Q: What surface of the target, a DUF3168 domain-containing protein, does this nanobody cover?
The target is: MNLSDVSGIVYNRVLANLPVEITPDRFVIASGGLPDDTTEKPGLILTHNPGPWAITTLGGEGVCRRRLRTGNVFLQVRTPAQYGMDTLSIDIADRLARLFEGIWQDRPLIYTDVDVRYQGRDNSWFLTNTVITYEFEEIY
The starting nanobody is: EVQLVESGGGLVQTGDSLRLSCAASGSLAEATVTAWFRQAPGKQRELVARVASSGETGYADFAKVRFTISRDTAKQTVYLQMSSLRPEDTAVYYCAVFIGAASYWGQGTQVTVSS

Backbone model:
């Protein structure tokens, strides 16, 4: 498993359990562009923010074969502000967070924390993030 | 790559039932989500129903009671059973398959419901 696999693993987990308000065609990985902003329907954007490496302590070649990779995946829920309330984006983000709470994992990827962070209004959108903290052990 | 062909559309009357079929050229077992969408003239495309690889289904509010999505993996076919059809169900119905971030779409089949 490589660091570049993280987005796909998280994307597949969310896609398989997608809240009904988010249709599959409006769930995108940010590196592939943004959803069509001319529609007034909810959207979901996945962004991966890799974190620091775990410490490797050995100086000898071939002696240390493990490292801990960490980081965050952001699931940004966007709901049209014309709905008049920000609770929909928060509610969708909360339901997404439940996919990653407790001991959930997609081995070798382990979800170590999940949080819901309301970001407020950005022009025509209410924005709320589900923030997933992950780790995985890499053997090299 | 997956090719999808919809069939089963046509002209029906209010209250009729209709079953749409979507034949896939590849294995539906590889699909994370299989879905039906519809688009009426001058309107945005909207989800009708979806089925996940787990078998879990989801429906738009207008479809929850009247429509049923199902999958026959032996025949590589996805179905949409529509009942109690209304004029507002008139649209082109599209089958779609999502494999990770990739999506594959059929050409659509016209459903027209007369009053």
């Amino acid at each position: 498993m490589n660091l570049s696999d993280v987005s796909g693993i998280v994307y597949n987990r969310v896609l398989a359990n997608l809240p009904v308000e988010i249709t599959p065609d409006r769930f995108v990985i940010a590196s592939g562009g943004l959803p069509d902003d001319t529609t007034e329907k909810p959207g979901l954007i996945l962004t991966h923010n890799p974190g620091p490496w775990a410490i490797t302590t050995l100086g000898g070649e071939g002696v240390c074969r493990r490292r801990l990779r960490t980081g965050n995946v952001f699931l940004q829920v966007r709901t049209p502000a014309q709905y008049g309330m920000d609770t929909l984006s928060i509610d969708i983000a909360d339901r997404l967070a439940r996919l990653f709470e407790g001991i959930w994992q997609d081995r070798p990827l382990i979800y170590t924390d999940v949080d819901v962070r309301y970001q407020g209004r950005d022009n025509s959108w209410f924005l709320t993030n589900t923030v997933i903290t992950y780790e995985f052990e890499e053997i090299y | 790559e997956v090719q999808l062909v919809e069939s089963g559309g046509g002209l029906v009357q209010t209250g009729d039932s209709l079953r749409l079929s979507c034949a896939a050229s590849g294995s539906l077992a590889e699909a994370t989500v299989t879905a039906w969408f519809r688009q009426a003239p001058g309107k945005q495309r909207e989800l009708v129903a979806r089925v996940a690889s787990s078998g879990e289904t989801g429906y738009a509010d207008f479809a929850k009671v009247r429509f049923t999505i199902s999958r026959d993996t032996a025949k590589q076919t996805v179905y949409l059973q529509m009942s109690s059809l209304r004029p507002e169900d008139t649209a082109v119905y599209y089958c779609a398959v999502f494999i990770g971030a990739a999506s594959y779409w059929g050409q659509g089949t016209q459903v027209t419901v007369s009053s």

A: It covers a helical stretch bearing target residues Y11, L15 and A16, and loop residues including L18, T23, P24, D25 and K41. All three CDRs and some framework residues take part. Numbering is sequential along each chain, with no antibody scheme. The structures are computed and the binding outcomes deduced from them, with nothing measured.

Q: With the starting nanobody as the reference, what does Y59F do?

A: The ranking is essentially unchanged, so the reference stays. Y59 in CDR2 only grazes target V20, and F59 makes no lasting contact. The hydroxyl seems to contribute little.

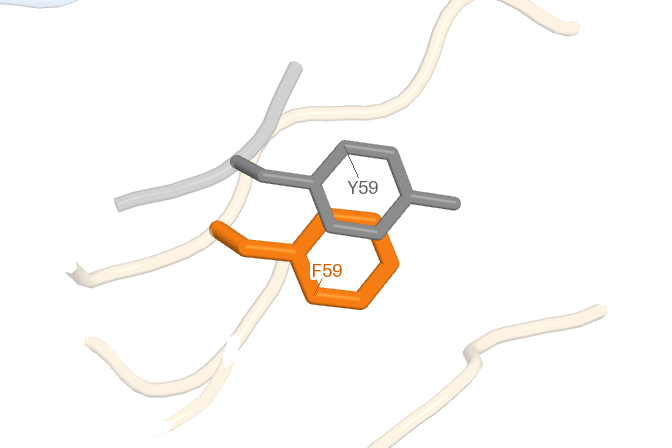
Y59F, with no target residue near enough to draw; close-ups show old side chains gray, new ones orange and target residues blue. The close-ups each come from a single predicted structure, whose polar contacts are dashed; only those that persist from model to model count as bonds in the text.

Q: What about T32P in CDR1?

A: It ranks worse and is dropped. Proline keeps threonine's contacts with target L15 and A16 and adds N12. Other contacts appear too, although binder R45 loses its hydrogen bond to the backbone of target K41. Proline's rigid ring may suit this loop poorly.

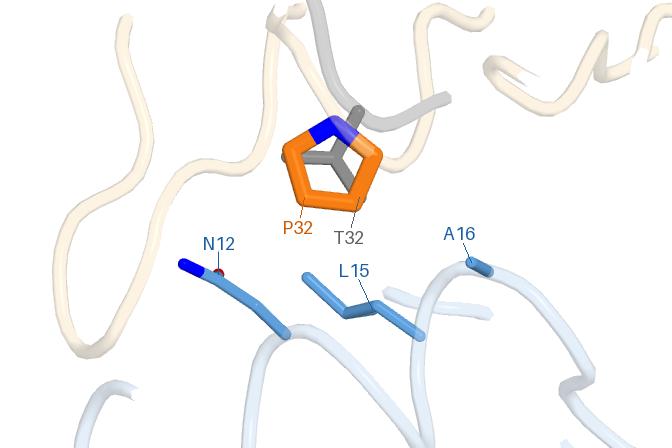
T32P with target N12, L15 and A16.

Q: How does R50M/Y59L fare in CDR2?

A: Predicted binding is weaker. R50 donates a hydrogen bond to the backbone of target L18, whereas methionine cannot and rests against target P24. L59, like tyrosine, just brushes target V20. The lost bond is a plausible cause, but the edits are not separated.

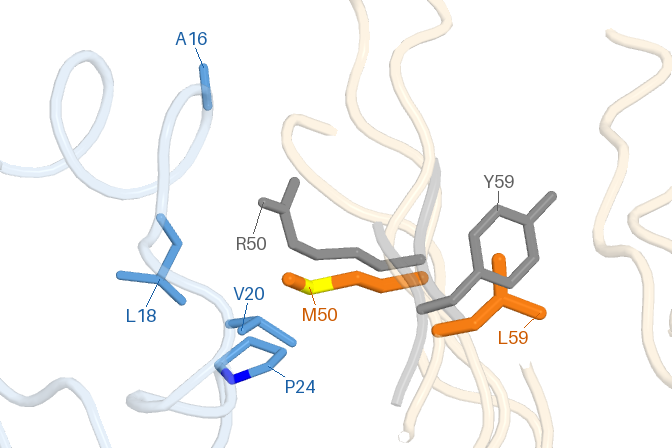
R50M/Y59L with target A16, L18, V20 and P24.

Q: And F98Y, in CDR3?

A: This mutant ranks worse. Phenylalanine lies against target P24 and D25, while tyrosine keeps only P24. The added hydroxyl may be awkward to accommodate here.

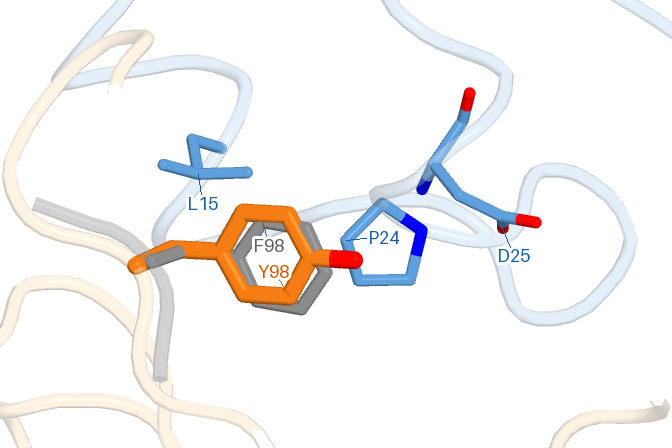
F98Y with target L15, P24 and D25.

Q: And F98W?

A: Predicted binding is stronger, and this becomes the reference. Tryptophan retains target P24 and D25 and also reaches L15. Its broader ring system probably helps by bridging nonpolar surfaces on the helix and the loop.

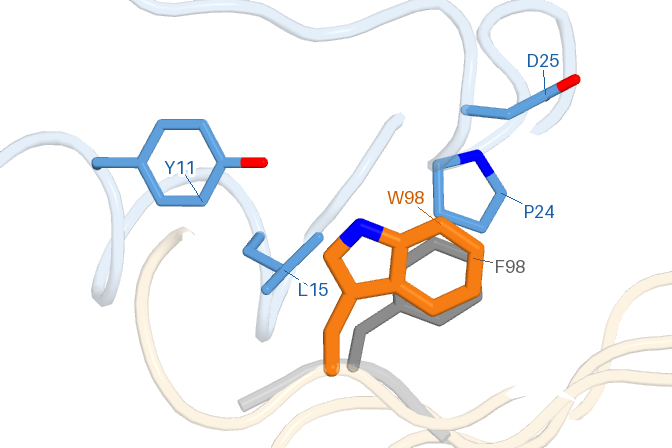
F98W with target Y11, L15, P24 and D25.

Q: What happens with R50S/A101Q?

A: It ranks far worse, with no reliable bound arrangement predicted. In the current reference, R50 lies against target L18 and hydrogen-bonds to the backbone of L18, P19 and I22, while A101 in CDR3 touches target Y11. Serine is too short to replace arginine's network, though glutamine may share the blame.

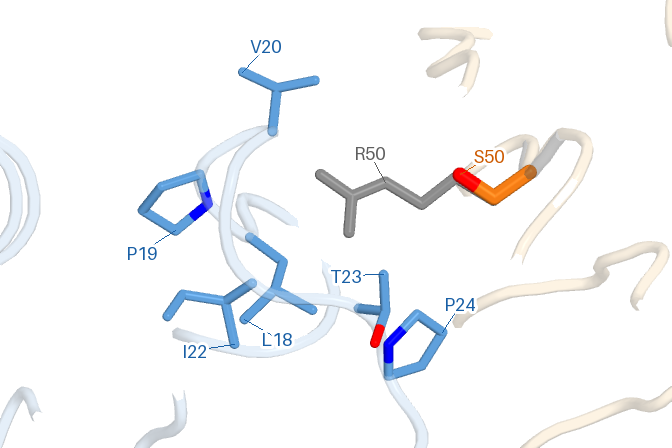
R50S laid onto the earlier pose, with target L18, P19, V20, I22, T23 and P24.

Q: What does G100F do in CDR3?

A: Predicted binding holds about level, and the edit is not kept. Glycine skims target Y11, N12 and L15, while phenylalanine settles against G8, I9 and N12. There is apparently room for a ring, but no net benefit.

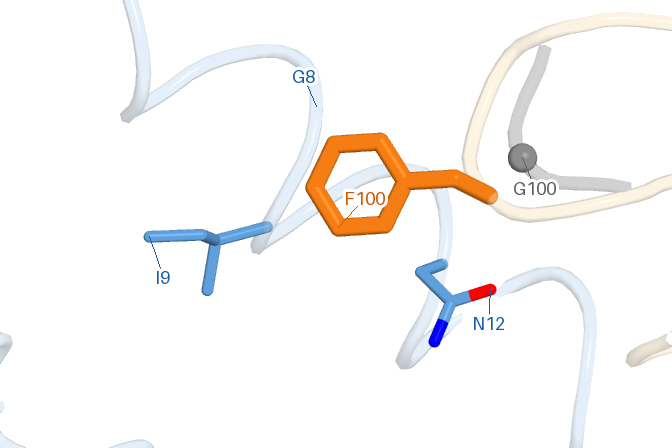
G100F with target G8, I9 and N12.

Q: How about R50L?

A: Predicted binding is much weaker, and the model cannot place the nanobody with confidence. Leucine has no side-chain donors for the backbone carbonyls of the target loop. This single edit suggests that nonpolar bulk cannot substitute for arginine's hydrogen bonds.

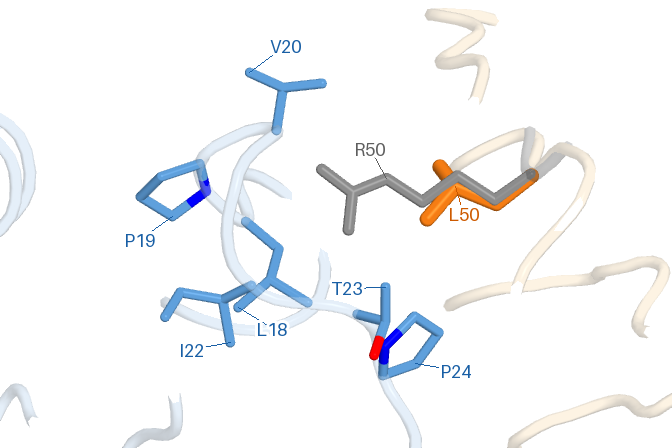
R50L laid onto the earlier pose, with target L18, P19, V20, I22, T23 and P24.

Q: Where does T32I/G100Q land?

A: It ranks alongside the reference, which stays. Isoleucine adds target N12 to threonine's L15 and A16 contacts. Glutamine, like glycine, makes only glancing contact with target Y11, N12 and L15. The pair is tolerated without a gain.

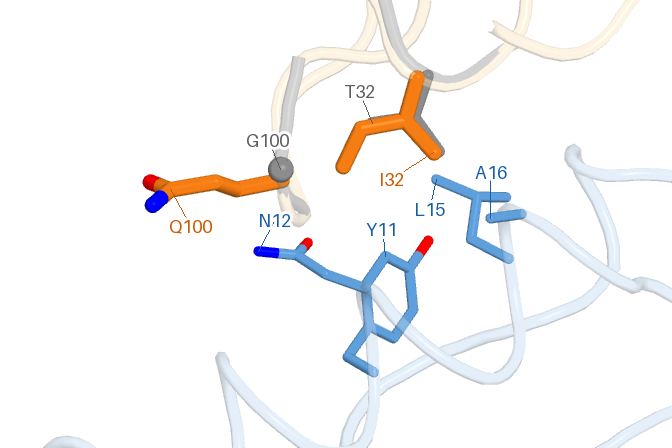
T32I/G100Q with target Y11, N12, L15 and A16.

Q: And T32S/G100L?

A: The ranking is far worse, and no dependable pose emerges. Serine lacks threonine's methyl group, which could reduce packing against target L15 and A16. Leucine adds bulk where glycine scarcely met the helix. Either edit could be responsible.

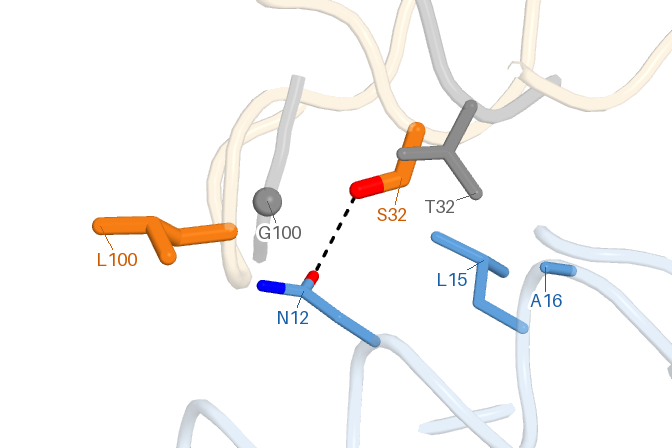
T32S/G100L with target N12, L15 and A16.

Q: What comes of T32L/T34S, both in CDR1?

A: It ranks better, and both edits join F98W in the reference. Leucine keeps target L15 and trades A16 for N12, while neither residue at binder position 34 steadily touches the target. A better nonpolar fit against L15 is plausible, but leucine cannot be credited separately from serine.

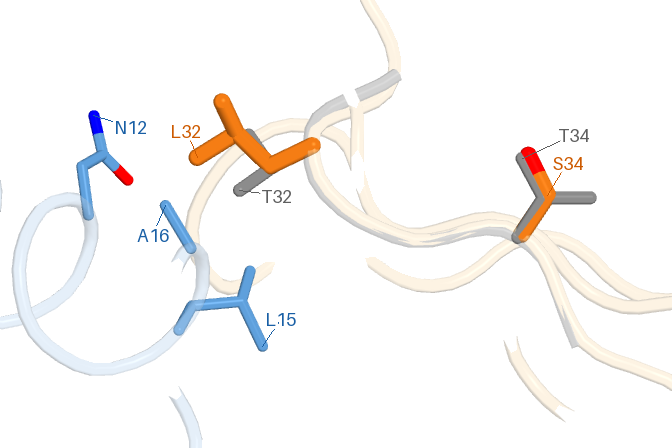
T32L/T34S with target N12, L15 and A16.

Q: What is the effect of A101L?

A: Predicted binding is weaker, so alanine stays. Leucine adds target G8 and I29 to alanine's Y11 contact, and binder R45 regains a salt bridge to target D25 seen in the starting design. These gains do not explain the decline.

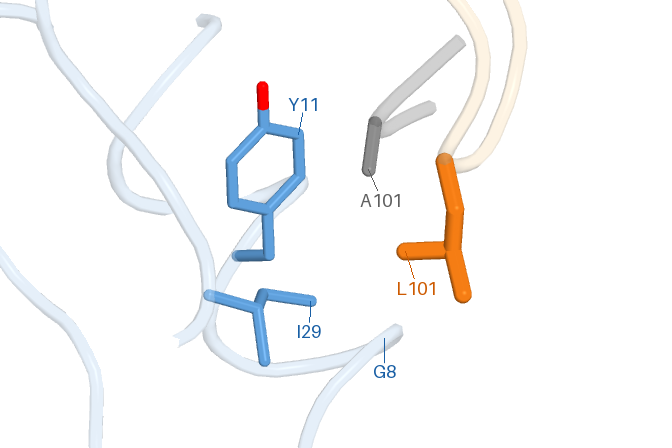
A101L with target G8, Y11 and I29.

Q: How does L32H compare?

A: It ranks far worse. Histidine touches target N12 and L15 just as leucine does. Binder A52 and S54 gain contacts with target A16, while R50 loses its bond to the target I22 backbone. A polar ring may be a poor partner for L15.

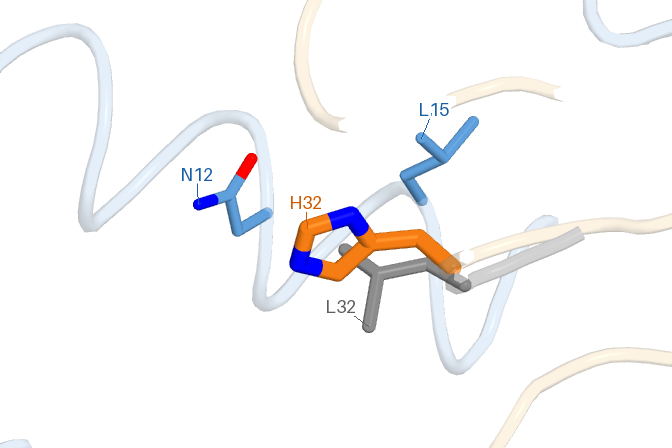
L32H with target N12 and L15.

Q: What about A52L in CDR2?

A: Predicted binding is stronger, and the edit is carried forward. Alanine hardly reaches target A16, whereas leucine packs against N17, perhaps filling space at the helix end. Binder R50 loses its packing on target L18 and its bonds to P19 and I22, keeping the L18 backbone bond. Its full network therefore seems dispensable.

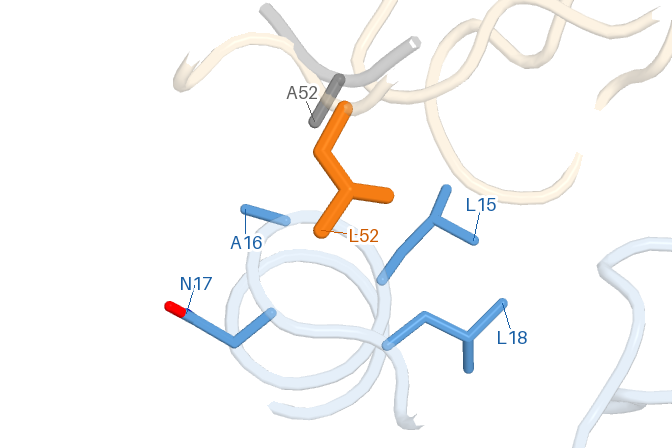
A52L with target L15, A16, N17 and L18.

Q: And L52N/S53A?

A: This pair ranks worse. Asparagine exchanges packing on target N17 for a hydrogen bond to the A16 backbone, and alanine gives up serine's faint touch on A16. Binder R50 recovers its lost contacts, yet the extra bonds apparently do not compensate. The two edits' effects cannot be told apart.

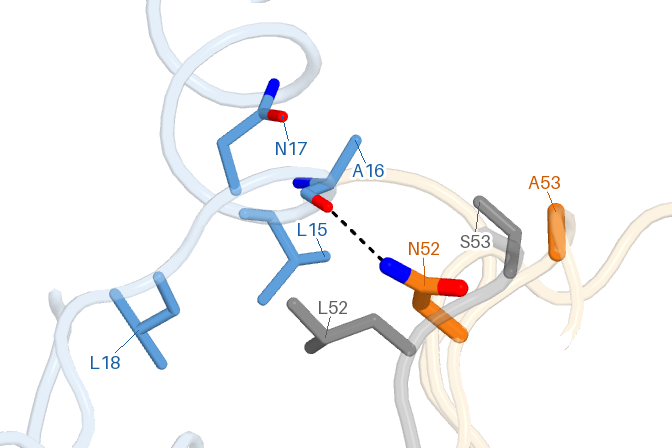
L52N/S53A with target L15, A16, N17 and L18.

Q: What does L52Y give?

A: Much weaker predicted binding. Tyrosine leaves target N17, lies against A16 and hydrogen-bonds to the L18 backbone. Binder R50 loses its own bond to L18 and shifts to the backbone of target V20 and I22. Tyrosine may be displacing arginine from its preferred partner.

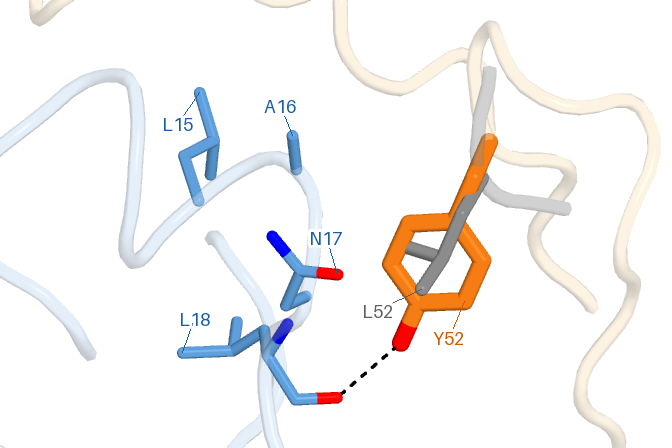
L52Y with target L15, A16, N17 and L18.

Q: How does L32E/W98M do?

A: It ranks far worse, with no trustworthy placement on the target. Glutamate brings a charge where leucine met target N12 and L15, and methionine removes the rings spanning target L15, P24 and D25. Both could disturb packing around L15, but neither is isolated.

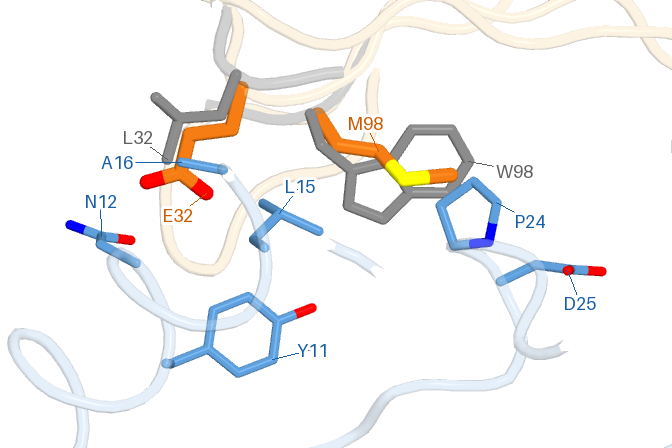
L32E/W98M laid onto the earlier pose, with target Y11, N12, L15, A16, P24 and D25.

Q: And A101W?

A: The ranking barely moves, and the reference stands. Tryptophan extends alanine's contact with target Y11 to G8 and I29. Leucine reached the same residues and ranked worse, so the contacts alone do not account for the difference.

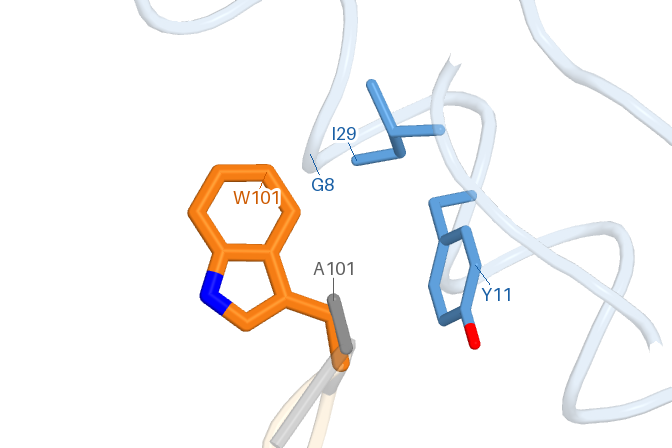
A101W with target G8, Y11 and I29.

Q: Which design is best overall?

A: The one carrying T32L/T34S/A52L/F98W, which ranks far better than the start and has a confidently predicted interface.
Its sequence is: EVQLVESGGGLVQTGDSLRLSCAASGSLAEALVSAWFRQAPGKQRELVARVLSSGETGYADFAKVRFTISRDTAKQTVYLQMSSLRPEDTAVYYCAVWIGAASYWGQGTQVTVSS

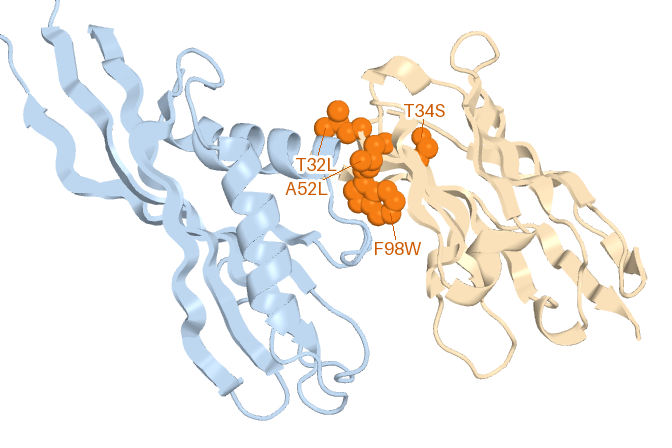
The final complex, with the target pale blue, the binder pale orange and side chains that differ from the start as orange spheres.

Q: What does this target want from a binder?

A: The predictions favor nonpolar packing around target L15 and a hydrogen bond to the neighboring loop backbone. On the binder, that means tryptophan at 98 spanning target L15, P24 and D25, leucine at 32 (seen only with S34) against N12 and L15, leucine at 52 against N17, and arginine at 50 bonding to L18. Binder V33, F37 and L47 add packing on target L15 and T23 to D25, though they are never varied. Alanine suffices at binder 101 against target Y11, and changes at 59 and 100 show no benefit.

The predictions argue against replacing R50, and against proline or histidine at 32, tyrosine at 52 or 98, and leucine at 101. Extra contacts alone are a poor guide, since several mutants gain them and rank no better.